# Substitutions in a minibinder against a DUF4442 domain-containing protein

The surface covered by this binder had two parts: a helical patch rich in aromatic side chains, and a more polar stretch of strands and loops bearing positive charges and a tryptophan. It belonged to a DUF4442 domain-containing protein from Flavobacteriales, and the 94-residue minibinder met it with its second and fourth helices. Every structure and binding effect described here was computed, not measured.

Target sequence: MFKYNFFLFKDLPSAWLCGIRVNELNDKKCLVRVKHNWFNSNPFRSLYWAVQGMASELTTGMLIIKEKDNFDFNISMLVVSNSSKFLKKAKGKIVFECNDVKNIKDSFQKLTKNNPTAIIKLSSKGYDSVGDIVSEFTYEWSIKRKF

Starting binder: STPPEILEEAIDAFPQYAGTPLSMFLQLSFVFLLILRNEIPLSQETIDRLRAIGEDIKKKSAEDAETATDEDEIDLIKQLDELADMFLAYLDEQ

Co-folded model of the target and the binder:
């Protein structure tokens, strides 16, 4: 975790300053935490939707980066669309989870010289401290293998 | 001014403006990002001065945590402590 949060501080300082931290990244899932505070709040005293967006997107992007590290080639990657539903006011500590690892692995296996691009649809859910879902995000990532 | 000159000024000024968890968080964030973004090479003298700052922040944050009751202040003290730990670890590798 220390090395992922160091890279978050260095390369995504806006997320770091909003209180976003990587809790877990392994072969099964990515967990990202963020606690509602004065800086990341909307005017109605709950976690700003865009901060939830940063945290949820990070869970999906970190898993793609982790899968890329299993290969000796480079990729480009970009979010090309997203959607979200907000189901409960996000207060306190929120943990976002993406566990769509199979979809990522399947998409990487399809990258060939004749078909170097893929669209990966990944979801991320935010949970509050009592286990309720506060939001659901879907991201479509475009990845392209560099030959 | 060059990034190394700005760093020296920031180190010299740190005691004047490090009176609260927020001010320490902002100043340490600035110093650390300045070093990282500009790849500033650090002499051992500078490393020693920066380590003293990080260790003082750890001490002050522990003291503040003993008396803090406001949830936003408690959270900020935790974030400051995390930042200080990362900073000290970075210096140990230099």
């Amino acid at each position: 975790m220390f090395k992922y949060n160091f890279f978050l501080f260095k390369d995504l300082p806006s997320a770091w300053l909003c209180g976003i931290r990587v809790n877990e990244l392994n072969d099964k899932k990515c967990l990202v935490r963020v606690k509602h505070n004065w800086f990341n709040s909307n005017p109605f005293r709950s976690l700003y939707w865009a901060v939830q967006g940063m945290a949820s997107e990070l869970t999906t992007g970190m898993l793609i980066i982790k899968e890329k590290d299993n290969f000796d080639f480079n990729i480009s990657m970009l979010v090309v669309s997203n959607s979200s539903k907000f189901l409960k006011k996000a207060k306190g500590k929120i943990v976002f989870e993406c566990n769509d690892v199979k979809n990522i692995k399947d998409s990487f296996q399809k990258l060939t010289k004749n078909n170097p691009t893929a669209i990966i649809k990944l979801s991320s859910k935010g949970y509050d401290s009592v286990g309720d879902i506060v939001s659901e995000f879907t991201y479509e990532w475009s990845i392209k293998r560099k030959f | 001014s060059t990034p190394p000159e700005i760093l020296e000024e920031a180190i010299d000024a740190f005691p004047q403006y490090a009176g609260t968890p927020l001010s320490m968080f902002l100043q340490l964030s600035f110093v650390f990002l300045l070093i990282l973004r500009n790849e500033i090479p650090l002499s051992q003298e500078t490393i020693d001065r920066l380590r003293a700052i990080g260790e003082d922040i750890k001490k002050k944050s522990a003291e503040d945590a003993e008396t803090a009751t406001d949830e936003d202040e408690i959270d900020l003290i935790k974030q400051l402590d995390e930042l200080a730990d990362m900073f000290l670890a970075y210096l140990d590798e230099q």

Each mutant was built on, and compared with, the best design so far, called the template. The starting binder was the first template.

## L33D/E82R

Binder Leu33, on helix 2, rested against target Phe9, while Glu82, on helix 4, formed salt bridges with target Arg21 and Arg33. With L33D/E82R, the binder was predicted to be far looser than the template.

No reliable model of the complex emerged. Either substitution could have been responsible, since one put a charge against an aromatic ring and the other set an arginine opposite positive charges.

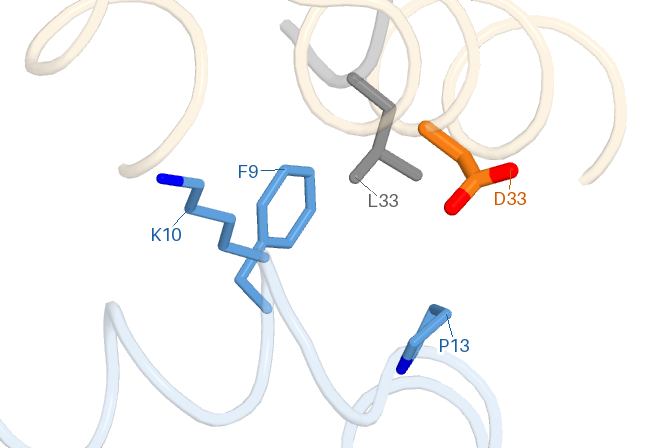
L33D near target Phe9, Lys10 and Pro13, with the old side chain in gray, the new one in orange and target residues in blue. Throughout, dashed lines are the polar contacts of just the one model drawn; a bond that most other predictions lack is treated as absent in the text.

## D72M/M86V

D72M/M86V altered two sites on helix 4, where Asp72 had lain against target Trp38 and Met86 had reached among target Phe2, Phe6, Phe9 and Trp16. Predicted affinity declined steeply.

The binder could not be placed with confidence. A short, branched valine may have underfilled the aromatic cluster, though the loss of Asp72 could also have mattered.

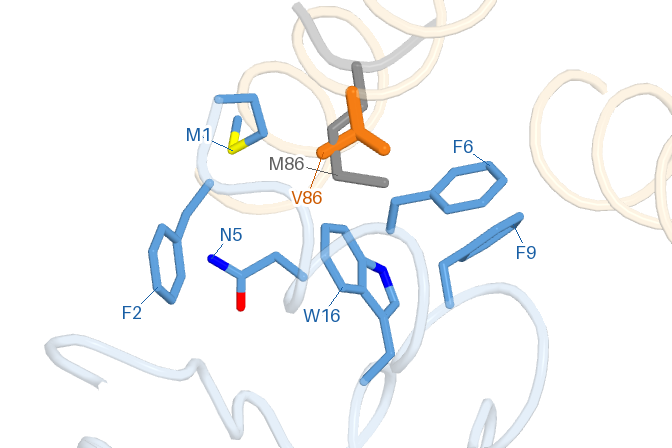
M86V among target Phe2, Phe6, Phe9 and Trp16.

## F32Y

F32Y added a hydroxyl to a helix 2 ring that touched target Phe6 and Phe9. Our calculations indicated that it strongly disfavored complex formation.

There was no trustworthy complex to inspect. Burying a hydroxyl is costly unless it finds a hydrogen-bond partner, and the target's phenylalanines probably offered none.

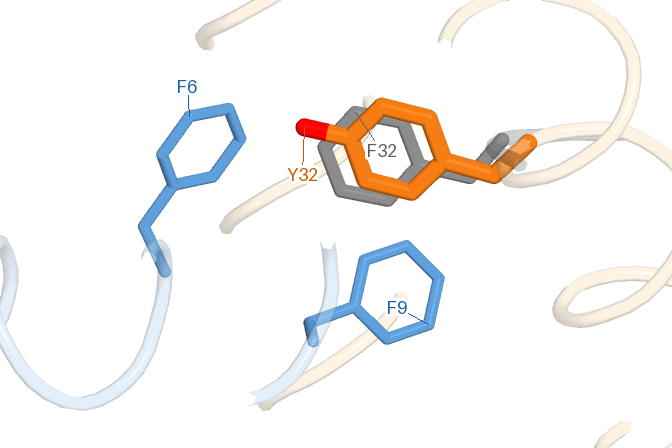
F32Y beside target Phe6 and Phe9.

## D75H

Asp75, on binder helix 4, made a hydrogen bond to Asn37 in a target loop. The D75H mutant was expected to bind much more loosely than the template.

Its position on the target was uncertain. The bulkier histidine ring may have fitted poorly in a spot suited to a small polar group.

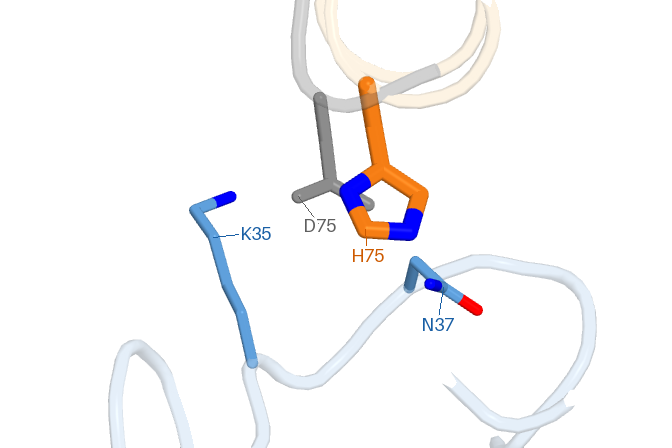
D75H beside target Lys35 and Asn37.

## L33V/Q79E

L33V/Q79E shortened the helix 2 leucine that met target Phe9 and put a charge on helix 4, where Gln79 had hydrogen-bonded to target Arg21. Computed affinity fell far below the template's.

No dependable arrangement was found. Glutamate should be chemically compatible with arginine, so valine's shorter reach seemed the likelier cause, but neither substitution was tested alone.

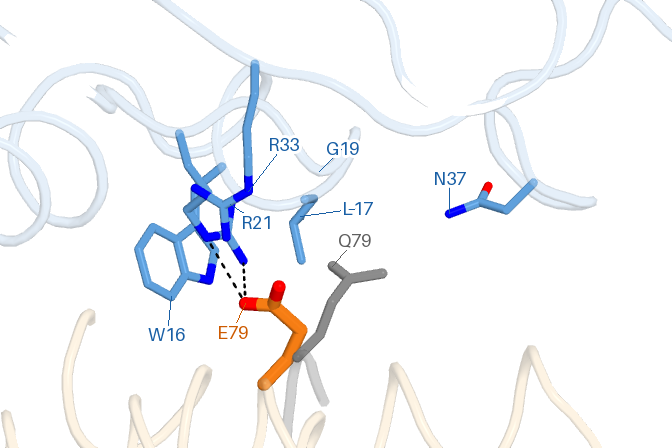
Q79E with target Trp16, Leu17, Arg21 and Arg33 nearby.

## Q79D

Q79D replaced the same glutamine, the partner of target Arg21, with a shorter, acidic residue. The calculations indicated that it was roughly neutral toward complex formation, and it was not kept.

Asp79 formed a salt bridge with Arg21, and binder Asp75 switched from target Asn37 to Lys35. However, binder Asp72 lost contact with target Trp38, and Glu82 lost its bridge to target Arg33. The gains and losses appeared to cancel.

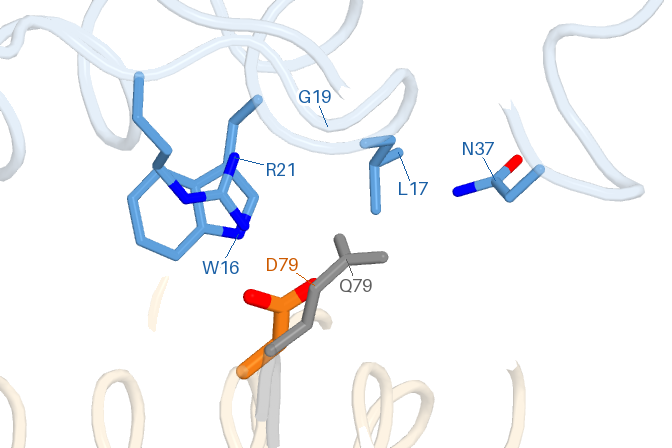
Q79D near target Trp16, Leu17, Arg21 and Asn37.

## D75N/Q79M

D75N/Q79M changed the helix 4 residues that hydrogen-bonded to target Asn37 and Arg21, respectively. Binding was predicted to be on par with the template, which stayed in place.

Asn75 only grazed target Lys35 and Asn37, while Met79 settled against target Leu17. Binder Phe25 and Glu82 both gained contact with target Trp16, and Glu82 leaned on Arg21 but gave up its bridge to Arg33. New packing may have made up for the lost polar bonds.

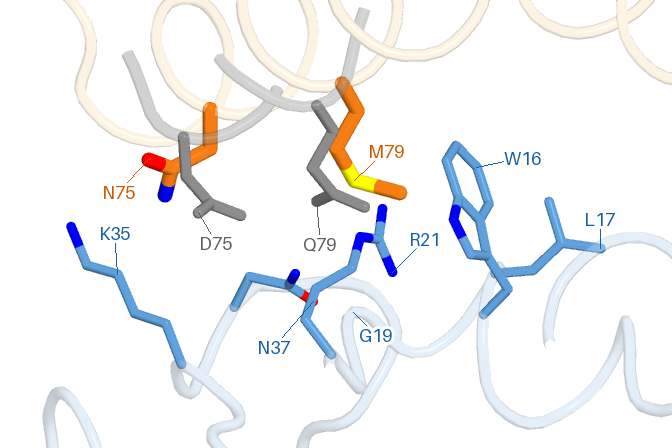
D75N and Q79M with target Leu17, Arg21, Lys35 and Asn37.

## D72F

D72F put an aromatic ring on helix 4, where Asp72 had touched target Trp38. Modelled affinity declined relative to the template.

The bound structure could not be resolved with any certainty. Pairing phenylalanine with tryptophan looks attractive on paper, but this loop may have had room only for a smaller, polar neighbor.

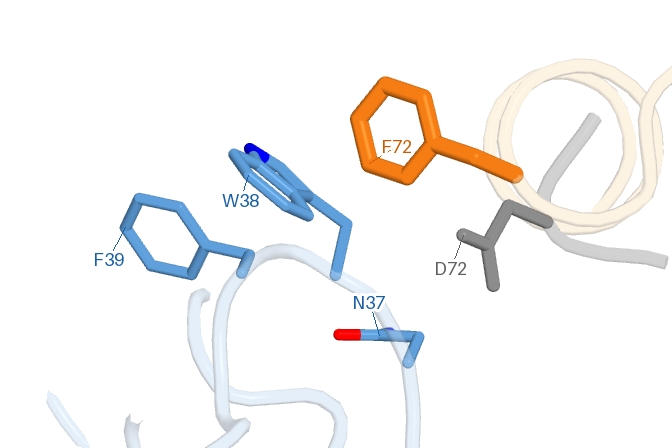
D72F beside target Asn37, Trp38 and Phe39.

## L36Y/M86I

Binder Leu36, on helix 2, contacted target Phe6, Phe9 and Lys10, and Met86 sat in the adjoining aromatic cluster. Our calculations indicated that L36Y/M86I heavily disfavored the complex.

No convincing placement resulted. Tyrosine may have been too large at position 36, and isoleucine, which branches near the backbone as valine does, may have lacked methionine's reach. Their effects could not be separated.

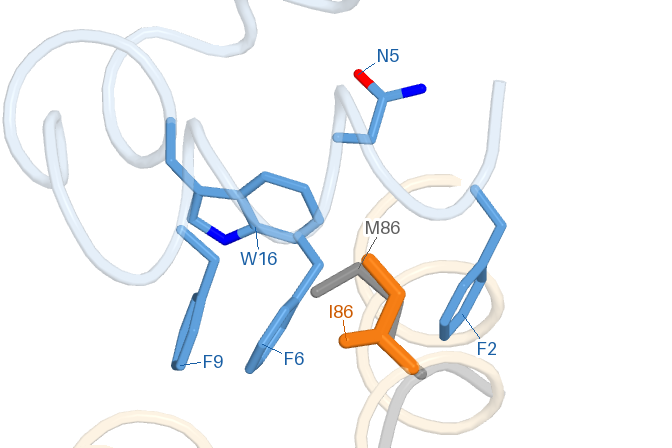
M86I among target Phe2, Phe6, Phe9 and Trp16.

## R37L

Arg37, on binder helix 2, donated a hydrogen bond to the backbone of target Lys10. With R37L, the predicted hold on the target was far looser.

The modelled complex was too uncertain to read. A leucine side chain cannot donate a hydrogen bond, so the loss of that backbone anchor was a plausible cause.

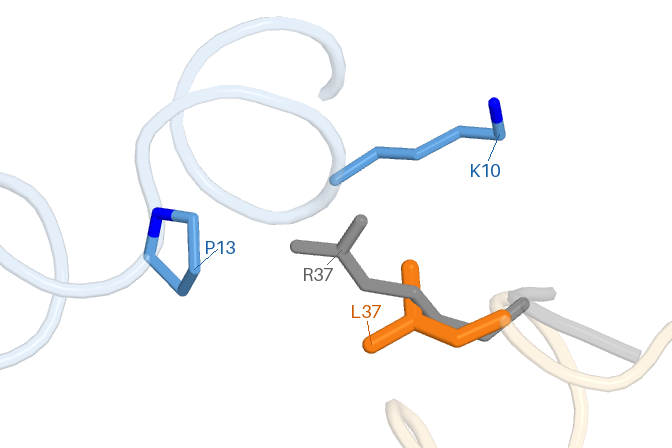
R37L near target Lys10 and Pro13.

## F30Y

F30Y added a hydroxyl to Phe30, a helix 2 residue with no consistent target contact. Predicted affinity improved, and this mutant became the template.

Tyr30 did not engage the target either, although binder Phe25 gained contact with target Trp16. An indirect effect on how helix 2 sat was possible, but the contacts did not establish a reason.

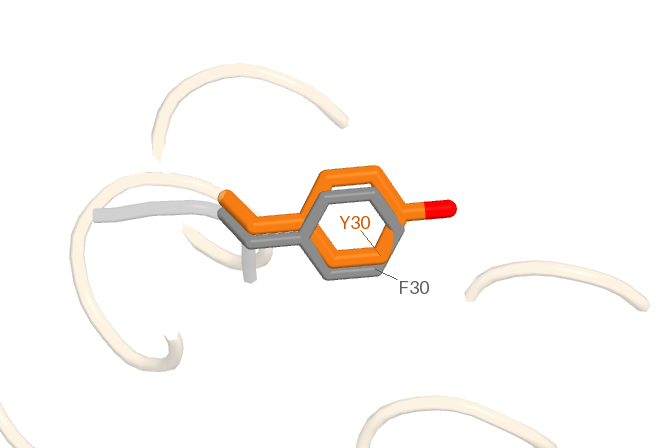
F30Y on the binder, with no target residue close enough to be drawn.

## L83Y

L83Y enlarged a helix 4 leucine that nestled against target Phe9 and Trp16. In our calculations, it strongly disfavored complex formation compared with the F30Y template.

The binder found no well-defined seat on the target. The space by those rings probably could not take a longer, rigid side chain with a polar tip.

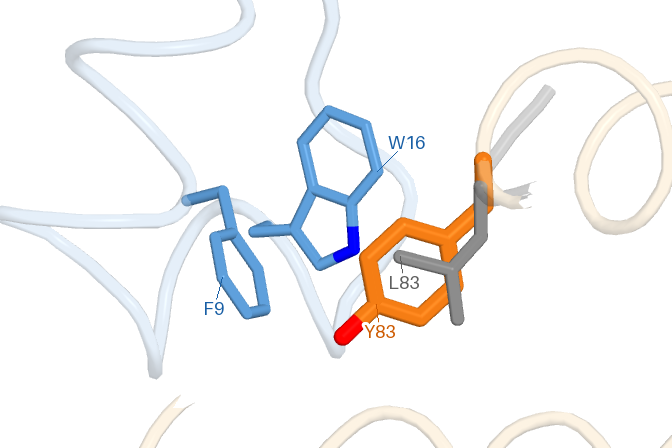
L83Y beside target Phe9 and Trp16.

## F25L

Phe25, on binder helix 2, lay against target Trp16 and Leu17 in the template. The F25L mutant was predicted to bind far more tightly, and the substitution was carried forward with F30Y.

Leu25 kept the Trp16 contact and let go of Leu17. Elsewhere, binder Leu22 reached target Trp38, Asp75 traded its hydrogen bond with target Asn37 for a salt bridge with Lys35, and Ala89 left target Phe2. The smaller side chain may have let this end of helix 2 settle closer while still covering Trp16.

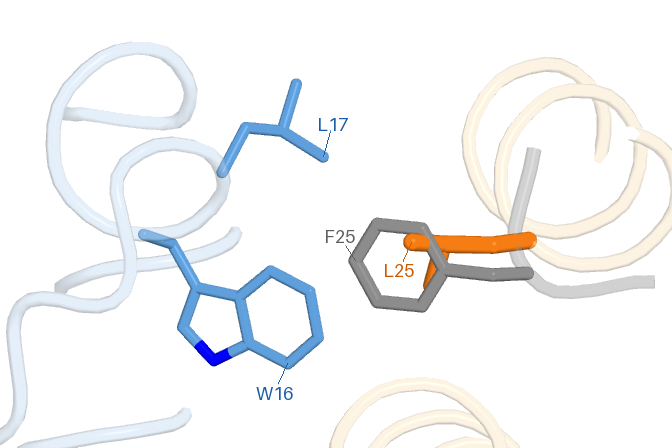
F25L beside target Trp16 and Leu17.

## R37K

R37K exchanged the arginine bonded to the backbone of target Lys10 for another long, positive residue. Computed affinity showed no real departure from the template, so Arg37 stayed.

Lys37 made the same backbone hydrogen bond. Binder Asp75 moved from target Lys35 back to Asn37, and Ala89 regained target Phe2. Read alongside R37L, this suggested that position 37 needed a positively charged hydrogen-bond donor, which either residue could supply.

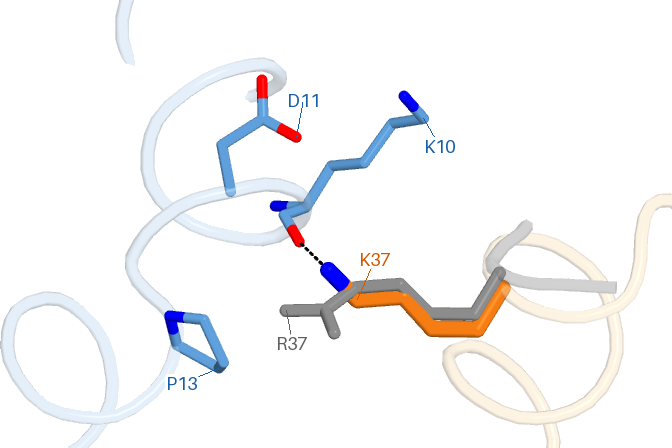
R37K near target Lys10, Asp11 and Pro13.

## M86L

M86L replaced the helix 4 methionine lodged among target Phe2, Phe6, Phe9 and Trp16. The calculations indicated that it disfavored complex formation, and Met86 was retained.

Leu86 touched all the same rings and target Asn5 as well, while binder Asp75 and Ala89 shifted just as they had with R37K. These contacts did not explain the decline. Perhaps flexible, unbranched methionine fitted the cluster more comfortably, which would also agree with the mutants carrying valine or isoleucine here.

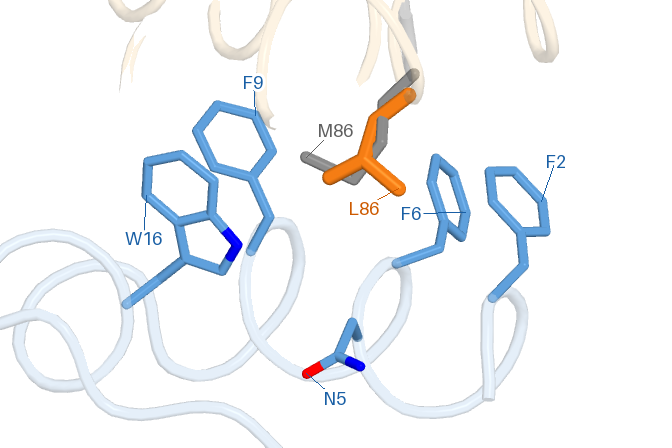
M86L among target Phe2, Asn5, Phe6, Phe9 and Trp16.

## E66K/L76T

E66K/L76T reversed the charge of Glu66, on helix 3 with no lasting target contact, and shrank Leu76, which brushed target Trp38 from helix 4. The binder was predicted to be tighter, and both substitutions entered the template.

Lys66 remained out of steady contact, and Thr76 still only skimmed Trp38. Binder Asp75 returned from target Lys35 to Asn37 and Ala89 recovered target Phe2, but those shifts had also accompanied R37K and M86L. The gain therefore had no clear structural explanation and could not be assigned to either substitution.

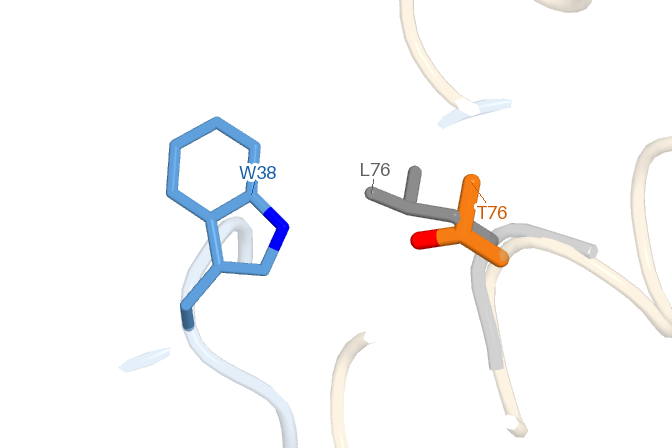
L76T beside target Trp38.

## L25A

L25A cut the helix 2 leucine that covered target Trp16 down to a methyl side chain. Predicted affinity dropped sharply, and the template kept Leu25.

Ala25 made no stable contact with the target, and binder Asp72 lost a hydrogen bond to the backbone of target Trp38. Position 25 appeared to have a preferred size, with phenylalanine too bulky and alanine too short.

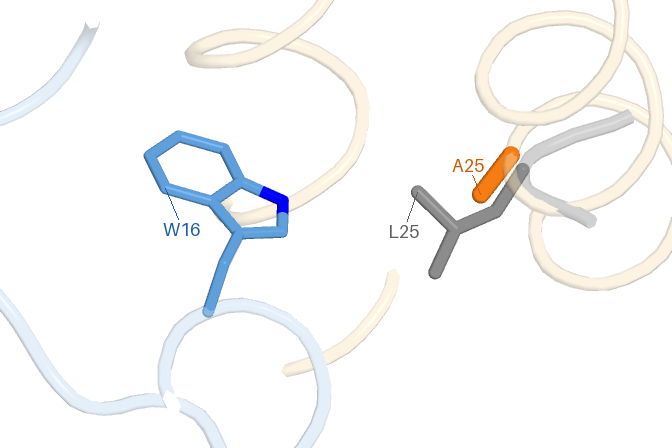
L25A beside target Trp16.

## E71Q

Glu71, on binder helix 4, lay along target Lys35 and formed a salt bridge with it. Our calculations found E71Q about neutral toward complex formation, leaving the template unchanged.

Gln71 made only glancing contact with Lys35. Binder Asp75 took over the salt bridge at the expense of its bond to target Asn37, and Asp72 lost its bond to the target Trp38 backbone. Having another acid close to Lys35 may have cushioned the loss of charge.

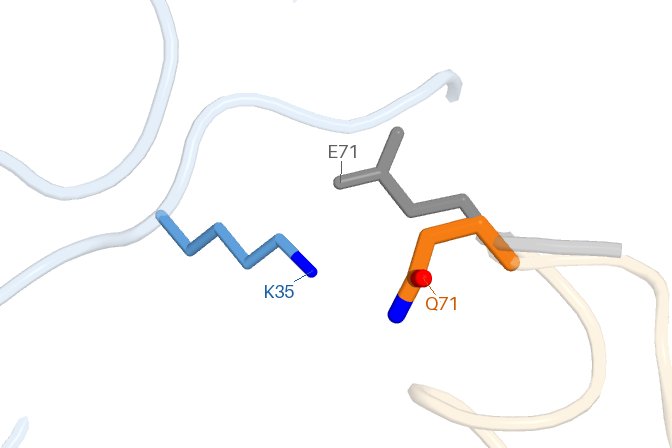
E71Q beside target Lys35.

## The top-ranked design: F25L/F30Y/E66K/L76T

The best design in the series carried four substitutions. Its interface was modelled with confidence, and it was predicted to bind far more tightly than the starting binder.

Final binder: STPPEILEEAIDAFPQYAGTPLSMLLQLSYVFLLILRNEIPLSQETIDRLRAIGEDIKKKSAEDAKTATDEDEIDTIKQLDELADMFLAYLDEQ

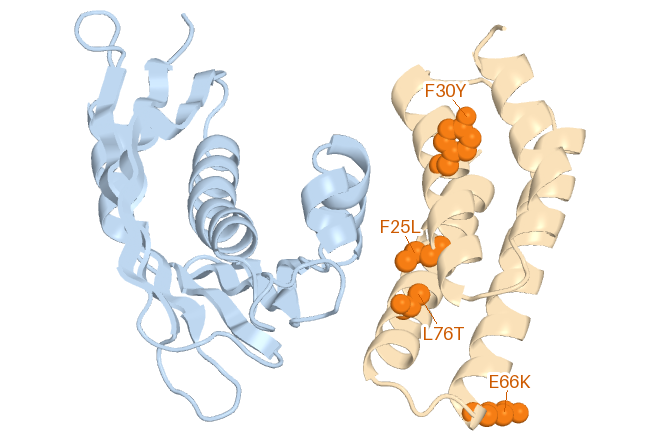
The whole final complex, with the target in pale blue, the binder in pale orange and the side chains of F25L/F30Y/E66K/L76T as orange spheres.

## What this target wanted from a binder

The predictions favored closely fitted, nonpolar side chains over target Phe2, Phe6, Phe9 and Trp16, supplied by binder Phe32, Leu33, Leu36, Leu83 and Met86. Single substitutions supported phenylalanine at 32, leucine at 83 and methionine at 86, whereas the evidence for 33 and 36 came only from double mutants. At binder position 25, a medium-sized leucine suited target Trp16 best.

Around that core, the predictions favored arginine or lysine at binder position 37 to bond with the backbone of target Lys10, and small polar residues at 72 and 75 beside target Asn37 and Trp38. Binder Glu82 complemented target Arg21 and Arg33, although it was never changed alone. Binder positions 71 and 79 were more forgiving. Tyr30 and the Lys66/Thr76 pair were also favored, for reasons the contacts left open.

The substitutions to avoid, by these predictions, were tyrosine at 32 or 83, leucine at 37, bulky rings at 72 or 75, alanine at 25, and leucine or probably any branched residue at 86.